# Residue replacements in a minibinder against antibiotic biosynthesis monooxygenase

The target was an antibiotic biosynthesis monooxygenase from Actinomycetota.

Target sequence: MVGVLARFEFIAGHEEEISRFFAEGRAIVEGQPVSTGWYAARLGPTTYAAFAVFATEADRDGLLAAGGPVLSKTYGHLFAVPPTFDKADIVEHRTPAPVE

Starting binder sequence: SGYYSRSVLQAVEREFGDNPELRELLEDLIRAAERQGANVNVILNLLLFLFHRAKIGSSEREIRDLLDDAAEENGFSEDIVERIERIVEDFARQ

The predicted pose of the binder on its target:
Amino acid sequence: MVGVLARFEFIAGHEEEISRFFAEGRAIVEGQPVSTGWYAARLGPTTYAAFAVFATEADRDGLLAAGGPVLSKTYGHLFAVPPTFDKADIVEHRTPAPVE
Amino acid sequence: SGYYSRSVLQAVEREFGDNPELRELLEDLIRAAERQGANVNVILNLLLFLFHRAKIGSSEREIRDLLDDAAEENGFSEDIVERIERIVEDFARQ
């Protein structure tokens, strides 16, 4: 089980577009069953991170290679600096079962 | 390069519904990609991204521009690009 930590620094004043960026990221993950976990978090006014989990390195790398160009084309103007993507091994995890 | 996830393939096939023409085009695309050494897993993920953009109303020009950028980043041939574009166009019309 592997992951990726993405870090984003946005130009101030684009909050609606930043929300669309992460909403599209969520929608894509929901439509692509290769991710087994996905979180986007706000760390400060313009600073965000996302962490995604995948069963295999191939699944992670395939999604990043396809999605990176697509999202950069649409939203690249929002970044104050280029995003960073750190590939990781998952050493511990816990996801509660859905309450239903 | 020839590896691809069964779950990504199933996700792509799910978007076709009962549409045998799209399934045939997909099989042809996968065969062409394997013959050319192109990364099938990236192609399948790219299809899902482009299907999403078609569903939210992106124009054909916008979708082609996205496809061209992804193809350049991943080294896809013009043949592969044309096959992907055909699938996305037919998907958008179903």
């Amino acid at each position: 089980m592997v992951g990726v930590l993405a870090r984003f620094e946005f130009i101030a004043g684009h909050e609606e577009e930043i929300s669309r960026f992460f909403a599209e990221g969520r929608a894509i993950v929901e439509g692509q069953p290769v991710s087994t976990g996905w979180y986007a978090a706000r760390l400060g006014p313009t600073t965000y991170a996302a962490f995604a989990v995948f069963a295999t390195e191939a699944d992670r790398d395939g999604l990043l290679a396809a999605g990176g160009p697509v999202l950069s084309k649409t939203y690249g103007h929002l970044f104050a600096v280029p995003p960073t993507f750190d590939k990781a091994d998952i050493v511990e995890h816990r996801t509660p079962a859905p309450v239903e | 390069s020839g590896y691809y996830s069964r779950s990504v393939l199933q996700a792509v096939e799910r978007e076709f519904g009962d549409n045998p023409e799209l399934r045939e085009l997909l099989e042809d695309l996968i065969r062409a990609a394997e013959r050319q050494g192109a990364n099938v897993n990236v192609i399948l993920n790219l299809l899902l991204f482009l299907f999403h953009r078609a569903k939210i109303g992106s124009s054909e020009r916008e979708i082609r521009d996205l496809l061209d950028d992804a193809a350049e980043e991943n080294g896809f041939s013009e043949d592969i690009v044309e096959r992907i574009e055909r699938i996305v166009e037919d998907f958008a019309r179903q």

All structures and binding outcomes described here are computed predictions, not measurements.

## 1. Y3G/E73L

With the starting binder as the template, the predicted binding outlook for Y3G/E73L was strongly negative. Binder E73, in helix 4, had rested against target P69, while the loop residue Y3 had no stable partner. The mutant could not be placed reliably on the target. Glycine may have loosened the loop, or leucine may have fitted poorly beside P69, but the two effects could not be separated.

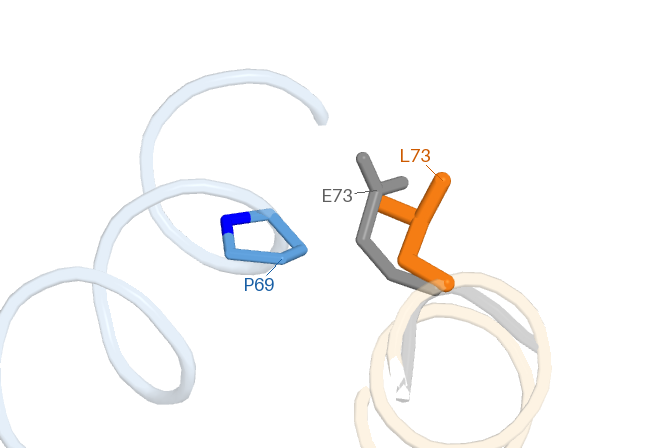
E73L beside target P69, with the old side chain in gray, the new one in orange and the target in blue. The close-ups each come from a single predicted structure, whose polar contacts are dashed; a bond that most other predictions lack is treated as absent in the text.

## 2. H52V

With H52V, the binder was expected to fall far short of the template. H52, in binder helix 3, had lain against target E24 and I28, and no convincing complex emerged without it. Valine is shorter, cannot form side-chain hydrogen bonds and is a poor helix former, any of which might have mattered.

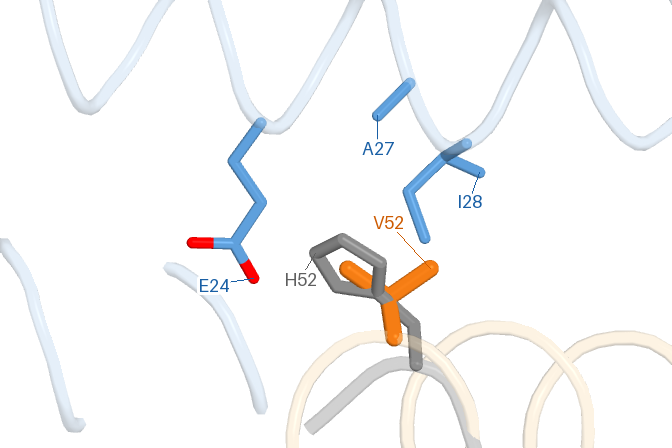
H52V with target E24, A27 and I28.

## 3. F49D/L66W

Under F49D/L66W, modelled binding was far worse. Binder F49, in helix 3, had covered a nonpolar patch formed by target I28, A66, G67 and V70, while L66, in helix 4, met target V70 and K73. The mutant's placement was uncertain. Burying a charged aspartate on that patch would probably be costly, though the bulky tryptophan could also have interfered.

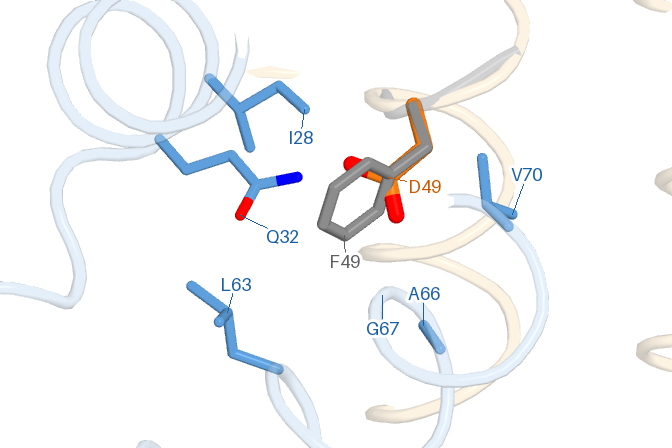
F49D, superimposed on the template's pose, near target I28, A66, G67 and V70.

## 4. L48A/A70E

Predicted binding deteriorated sharply after L48A/A70E. Binder L48, in helix 3, had leaned on target Q32, and A70, in helix 4, on target P69. No dependable new contacts could be assigned. Alanine at 48 offered less packing surface, and glutamate brought bulk and charge toward a proline ring, so either replacement might have been responsible.

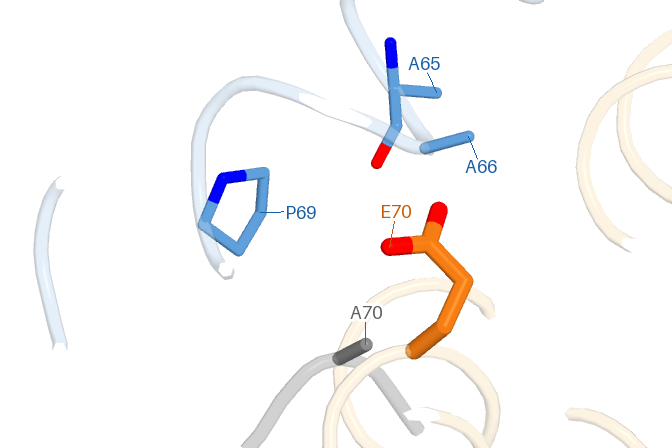
A70E near target A65, A66 and P69.

## 5. R53K

Computed affinity was reduced after R53K. From binder helix 3, R53 had formed a salt bridge with target E24 and a hydrogen bond to target T74. Lysine retained the charge but yielded no well-defined complex. This suggested that charge alone was insufficient, and that arginine's longer reach and broad guanidinium group helped it engage both partners.

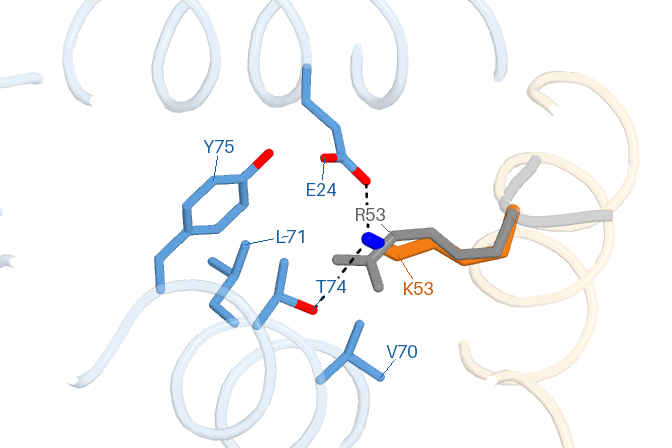
R53K with target E24, V70 and T74.

## 6. L46V/N74T

When L46V/N74T was introduced into the template, predicted binding declined steeply. Binder L46, in helix 3, had only grazed target A66 and V70, whereas N74, in helix 4, hydrogen-bonded to the backbone of target A65. The mutant's binding mode was unresolved. Threonine may have been too short for that bond, and two new beta-branched residues may have strained their helices.

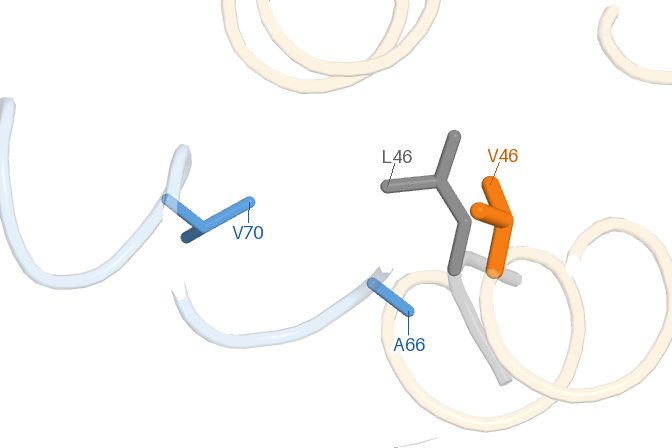
L46V beside target A66 and V70.

## 7. F49W/E73D

The computed outlook for F49W/E73D was negative. The replacements enlarged the binder ring that had faced target I28 and V70 and shortened the acidic side chain that had reached target P69. Crowding at the first site and lost packing at the second were both plausible, but there was no trustworthy complex to distinguish them.

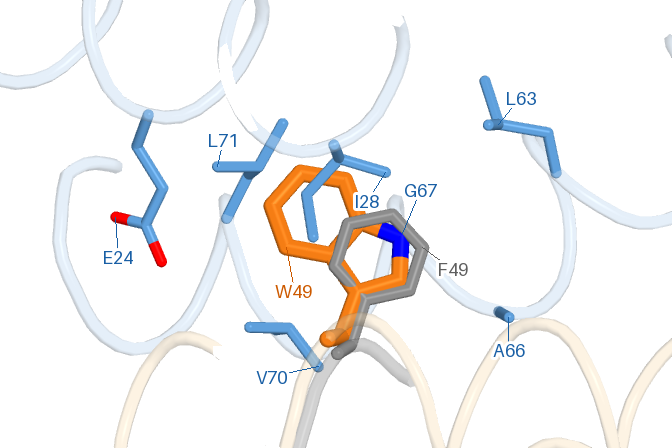
F49W among target E24, I28, A66 and V70.

## 8. F49E

Carrying F49E alone, the binder was predicted to underperform the template by a wide margin. Phenylalanine's contacts with target I28, A66, G67 and V70 gave way to no settled arrangement. This single replacement isolated position 49, and implied that a carboxylate could not recover the cost of shedding water against such a nonpolar surface.

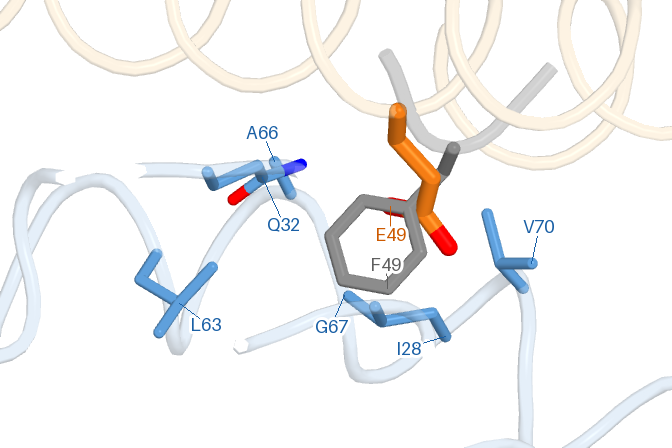
F49E facing target I28, A66, G67 and V70.

## 9. R53T

Under R53T, predicted binding was much worse, and the binder had no reliable position on the target. Short, neutral threonine could not reproduce the salt bridge to target E24 and probably could not reach target T74. The loss exceeded that with lysine, consistent with a need for both length and positive charge.

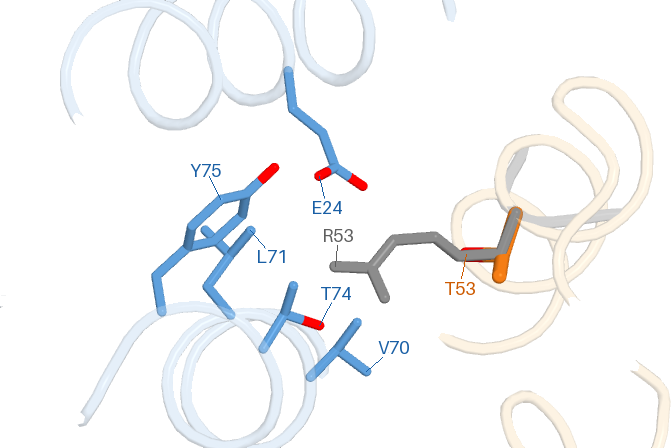
R53T, overlaid on the template's pose, with target E24 and T74.

## 10. V42R/L46A

Modelled binding deteriorated greatly after V42R/L46A. In binder helix 3, V42 had sat against target A65 and A66, with L46 at the edge of the contact. The mutant did not dock convincingly. Arginine may have been too large and polar for the two alanines, or trimming L46 may have removed support within the binder.

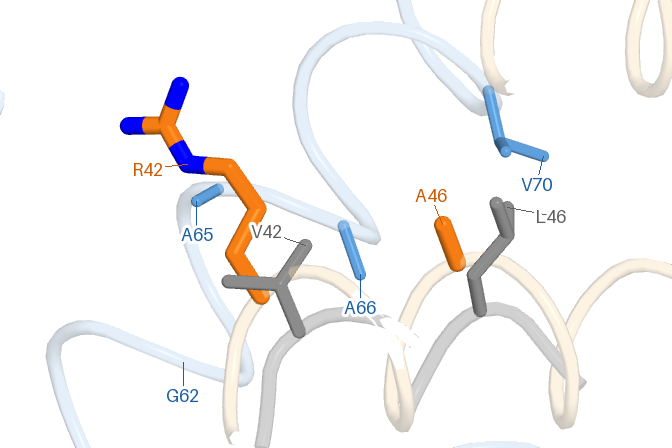
V42R/L46A, laid onto the template's pose, near target G62, A65, A66 and V70.

## 11. F49I

Predicted affinity was greatly improved after F49I. Binder I49 kept the contacts with target I28, A66 and V70 but dropped the one with G67, and binder H52 no longer rested on target I28. Lost contacts alone did not explain the gain. Given the earlier mutants at 49, one interpretation was that a compact aliphatic side chain seated better on this patch than a ring or a charge. This mutant became the template.

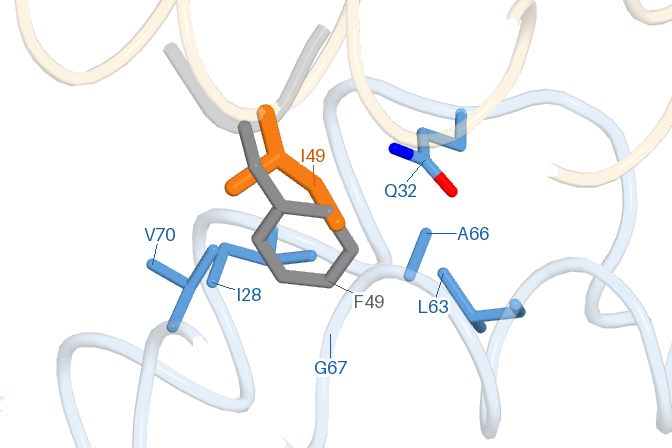
F49I against target I28, A66, G67 and V70.

## 12. V42E

When V42E was introduced into the new template, computed binding fell sharply. Binder V42 had fitted against target A65 and A66, whereas glutamate gave no credible bound structure. Alanine methyl groups offer a charge no partner. Together with the earlier arginine-containing mutant, this pointed toward a small nonpolar residue at 42.

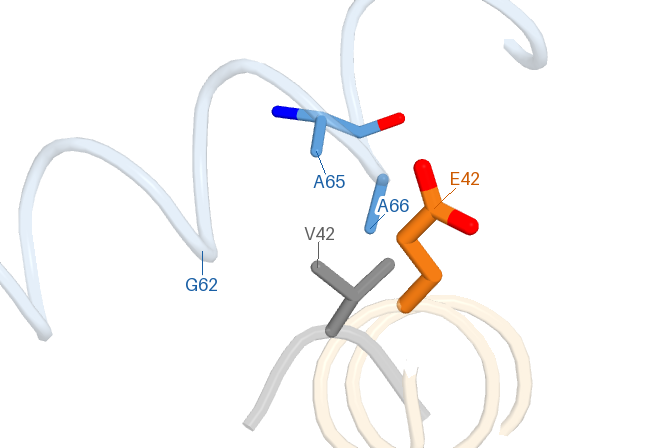
V42E near target G62, A65 and A66.

## 13. V8L

The predicted outlook for V8L was neutral. In this template, V8 of binder helix 1 only brushed target P33, V34 and D59. The longer leucine made fuller nonpolar contact with P33 and V34, but this brought no clear advantage, and the template was retained.

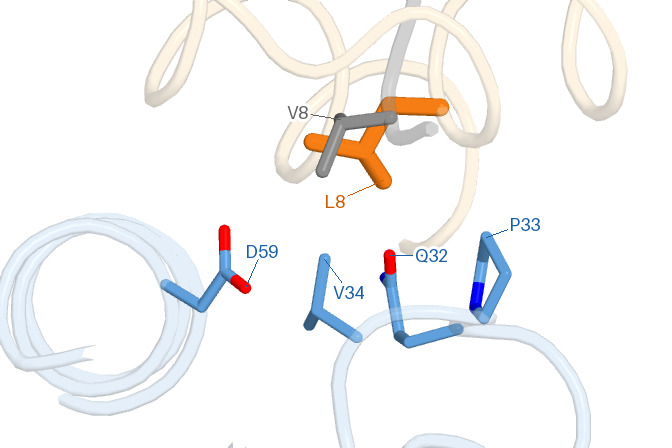
V8L with target Q32, P33, V34 and D59.

## 14. F91Y

With F91Y, the binder was expected to track the template closely. Neither residue at this helix 5 position made persistent contact with the target, so the added hydroxyl presumably had little influence on the interface. The replacement was not kept.

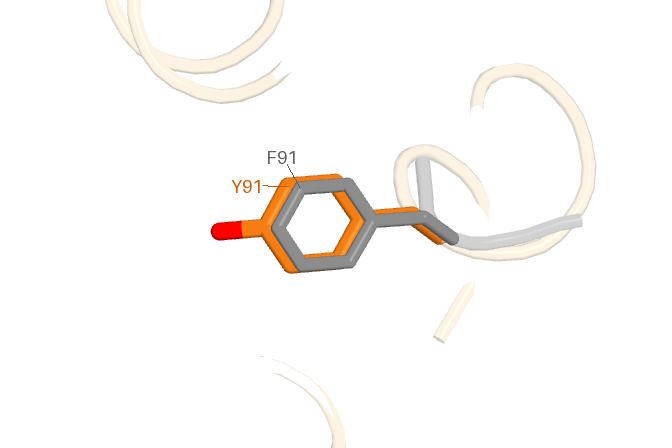
F91Y, with no target residue near enough to be drawn.

## 15. N45M/I49H

Under N45M/I49H, modelled binding was far worse. In binder helix 3, M45 preserved asparagine's backbone hydrogen bond to target Q32 and its packing against G62 and L63, and added packing against target Q32, V34 and D59. Binder H49 touched target I28 and G67 but lost A66 and V70. A polar ring may have suited that patch poorly, although methionine could have shared the blame. Broader contact at 45 did not ensure a better mutant.

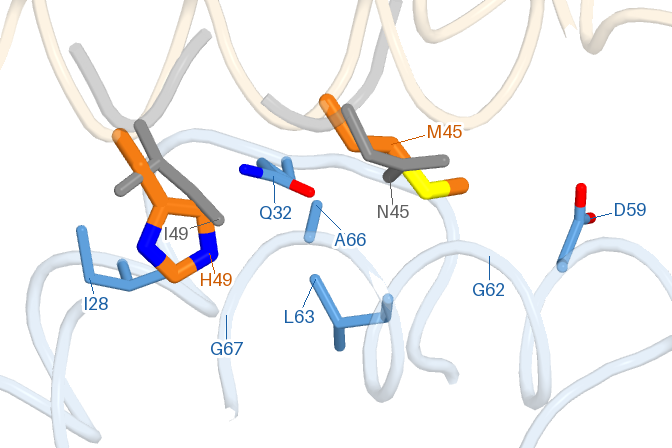
N45M/I49H among target I28, Q32, D59, G62, L63 and G67.

## 16. S7W/A70L

Predicted binding deteriorated severely after S7W/A70L. Both original binder residues were small and lay against target prolines, S7 of helix 1 on P33 and A70 of helix 4 on P69. With both enlarged, the mutant had no clear binding mode. Either side chain might have held the surfaces apart.

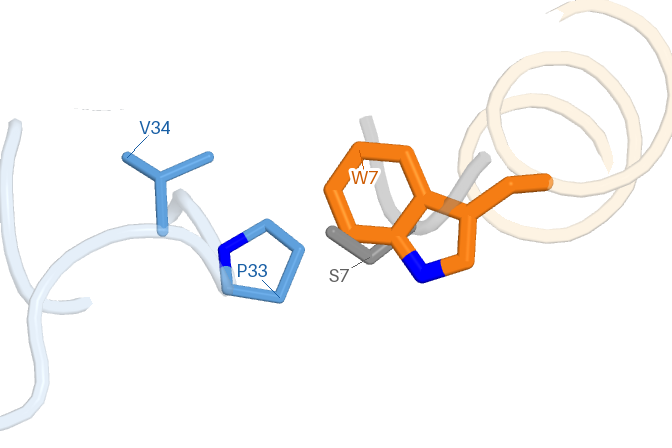
S7W, superimposed on the template's pose, beside target P33 and V34.

## 17. V8A/L48I

Computed affinity was reduced after V8A/L48I. Binder A8 merely skimmed target Q32, giving up valine's light contacts with P33, V34 and D59. Binder position 48 shifted from target Q32 to G31, and binder N45 gained a hydrogen bond to Q32. Poorer packing at either replaced position may have outweighed that bond.

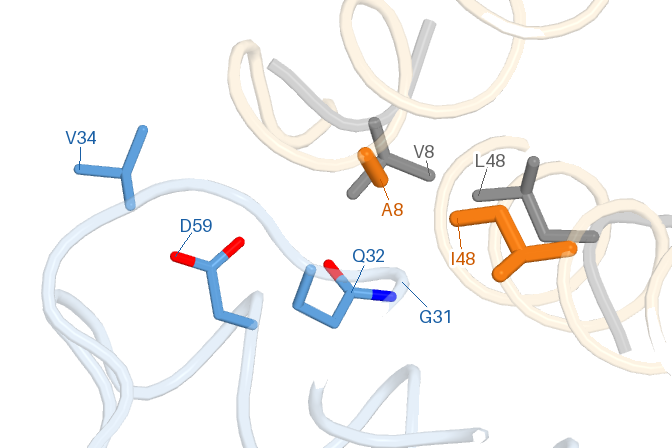
V8A/L48I with target G31, Q32, V34 and D59.

## 18. V8L/D69A

When V8L/D69A was introduced into the template, predicted binding improved. Binder L8 again settled against target P33 and V34. In helix 4, A69 still touched target K73, although aspartate's salt bridge was gone. Elsewhere, binder Y3 gained a hydrogen bond to target D59, and binder A70 lost contact with target P69.

Because V8L alone had been neutral, the gain appeared to require D69A, either by itself or in combination with leucine. Exposed salt bridges often contribute little, and alanine favors helices more than aspartate does, which may explain the result. Both replacements were kept.

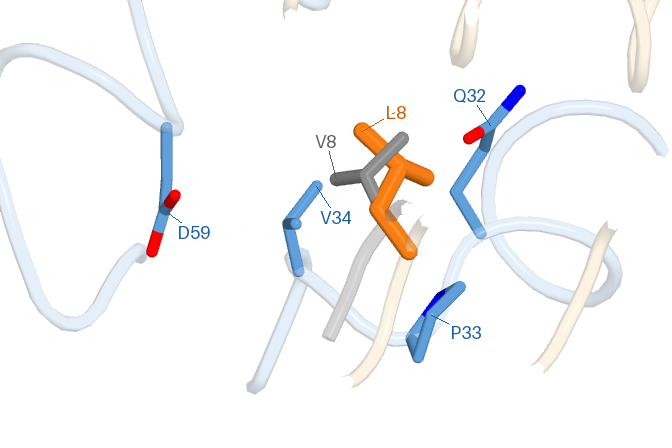
V8L beside target Q32, P33, V34 and D59.

## The resulting binder and the target's preferences

The best design was V8L/F49I/D69A. It had a confidently modelled interface and was predicted to bind far better than the starting binder.

Final sequence: SGYYSRSLLQAVEREFGDNPELRELLEDLIRAAERQGANVNVILNLLLILFHRAKIGSSEREIRDLLDAAAEENGFSEDIVERIERIVEDFARQ

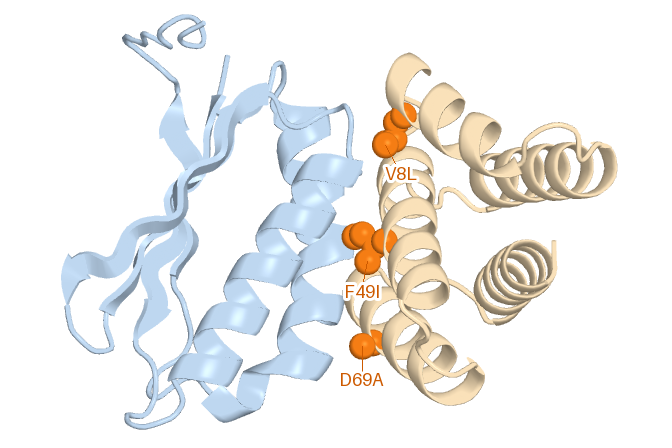
The final complex, with the target in pale blue, the binder in pale orange and the side chains changed by V8L/F49I/D69A as orange spheres.

The predictions favored an interface centered on binder helix 3. The clearest preferences were a compact hydrophobic isoleucine at 49 for target I28, A66 and V70, a small nonpolar valine at 42 for target A65 and A66, and arginine at 53 to link target E24 and T74. Histidine was preferred to valine at 52 in the starting binder, though it was not among the final contacts.

Around this center, binder N41 and N74 hydrogen-bonded to the target backbone, and N45 and L48 met target Q32. Binder S7, L8 and A11 covered target P33, while L66 and E73 rested on target V70 and P69, respectively. Leucine at 8 was favored together with alanine at 69, so a salt bridge to target K73 appeared dispensable.

The predictions argued against acidic residues at 42 or 49 and shorter side chains at 53. Tryptophan or histidine at 49, arginine at 42 and bulk at 7 or 70 also looked unfavorable, with less certainty because each was tested only alongside another replacement.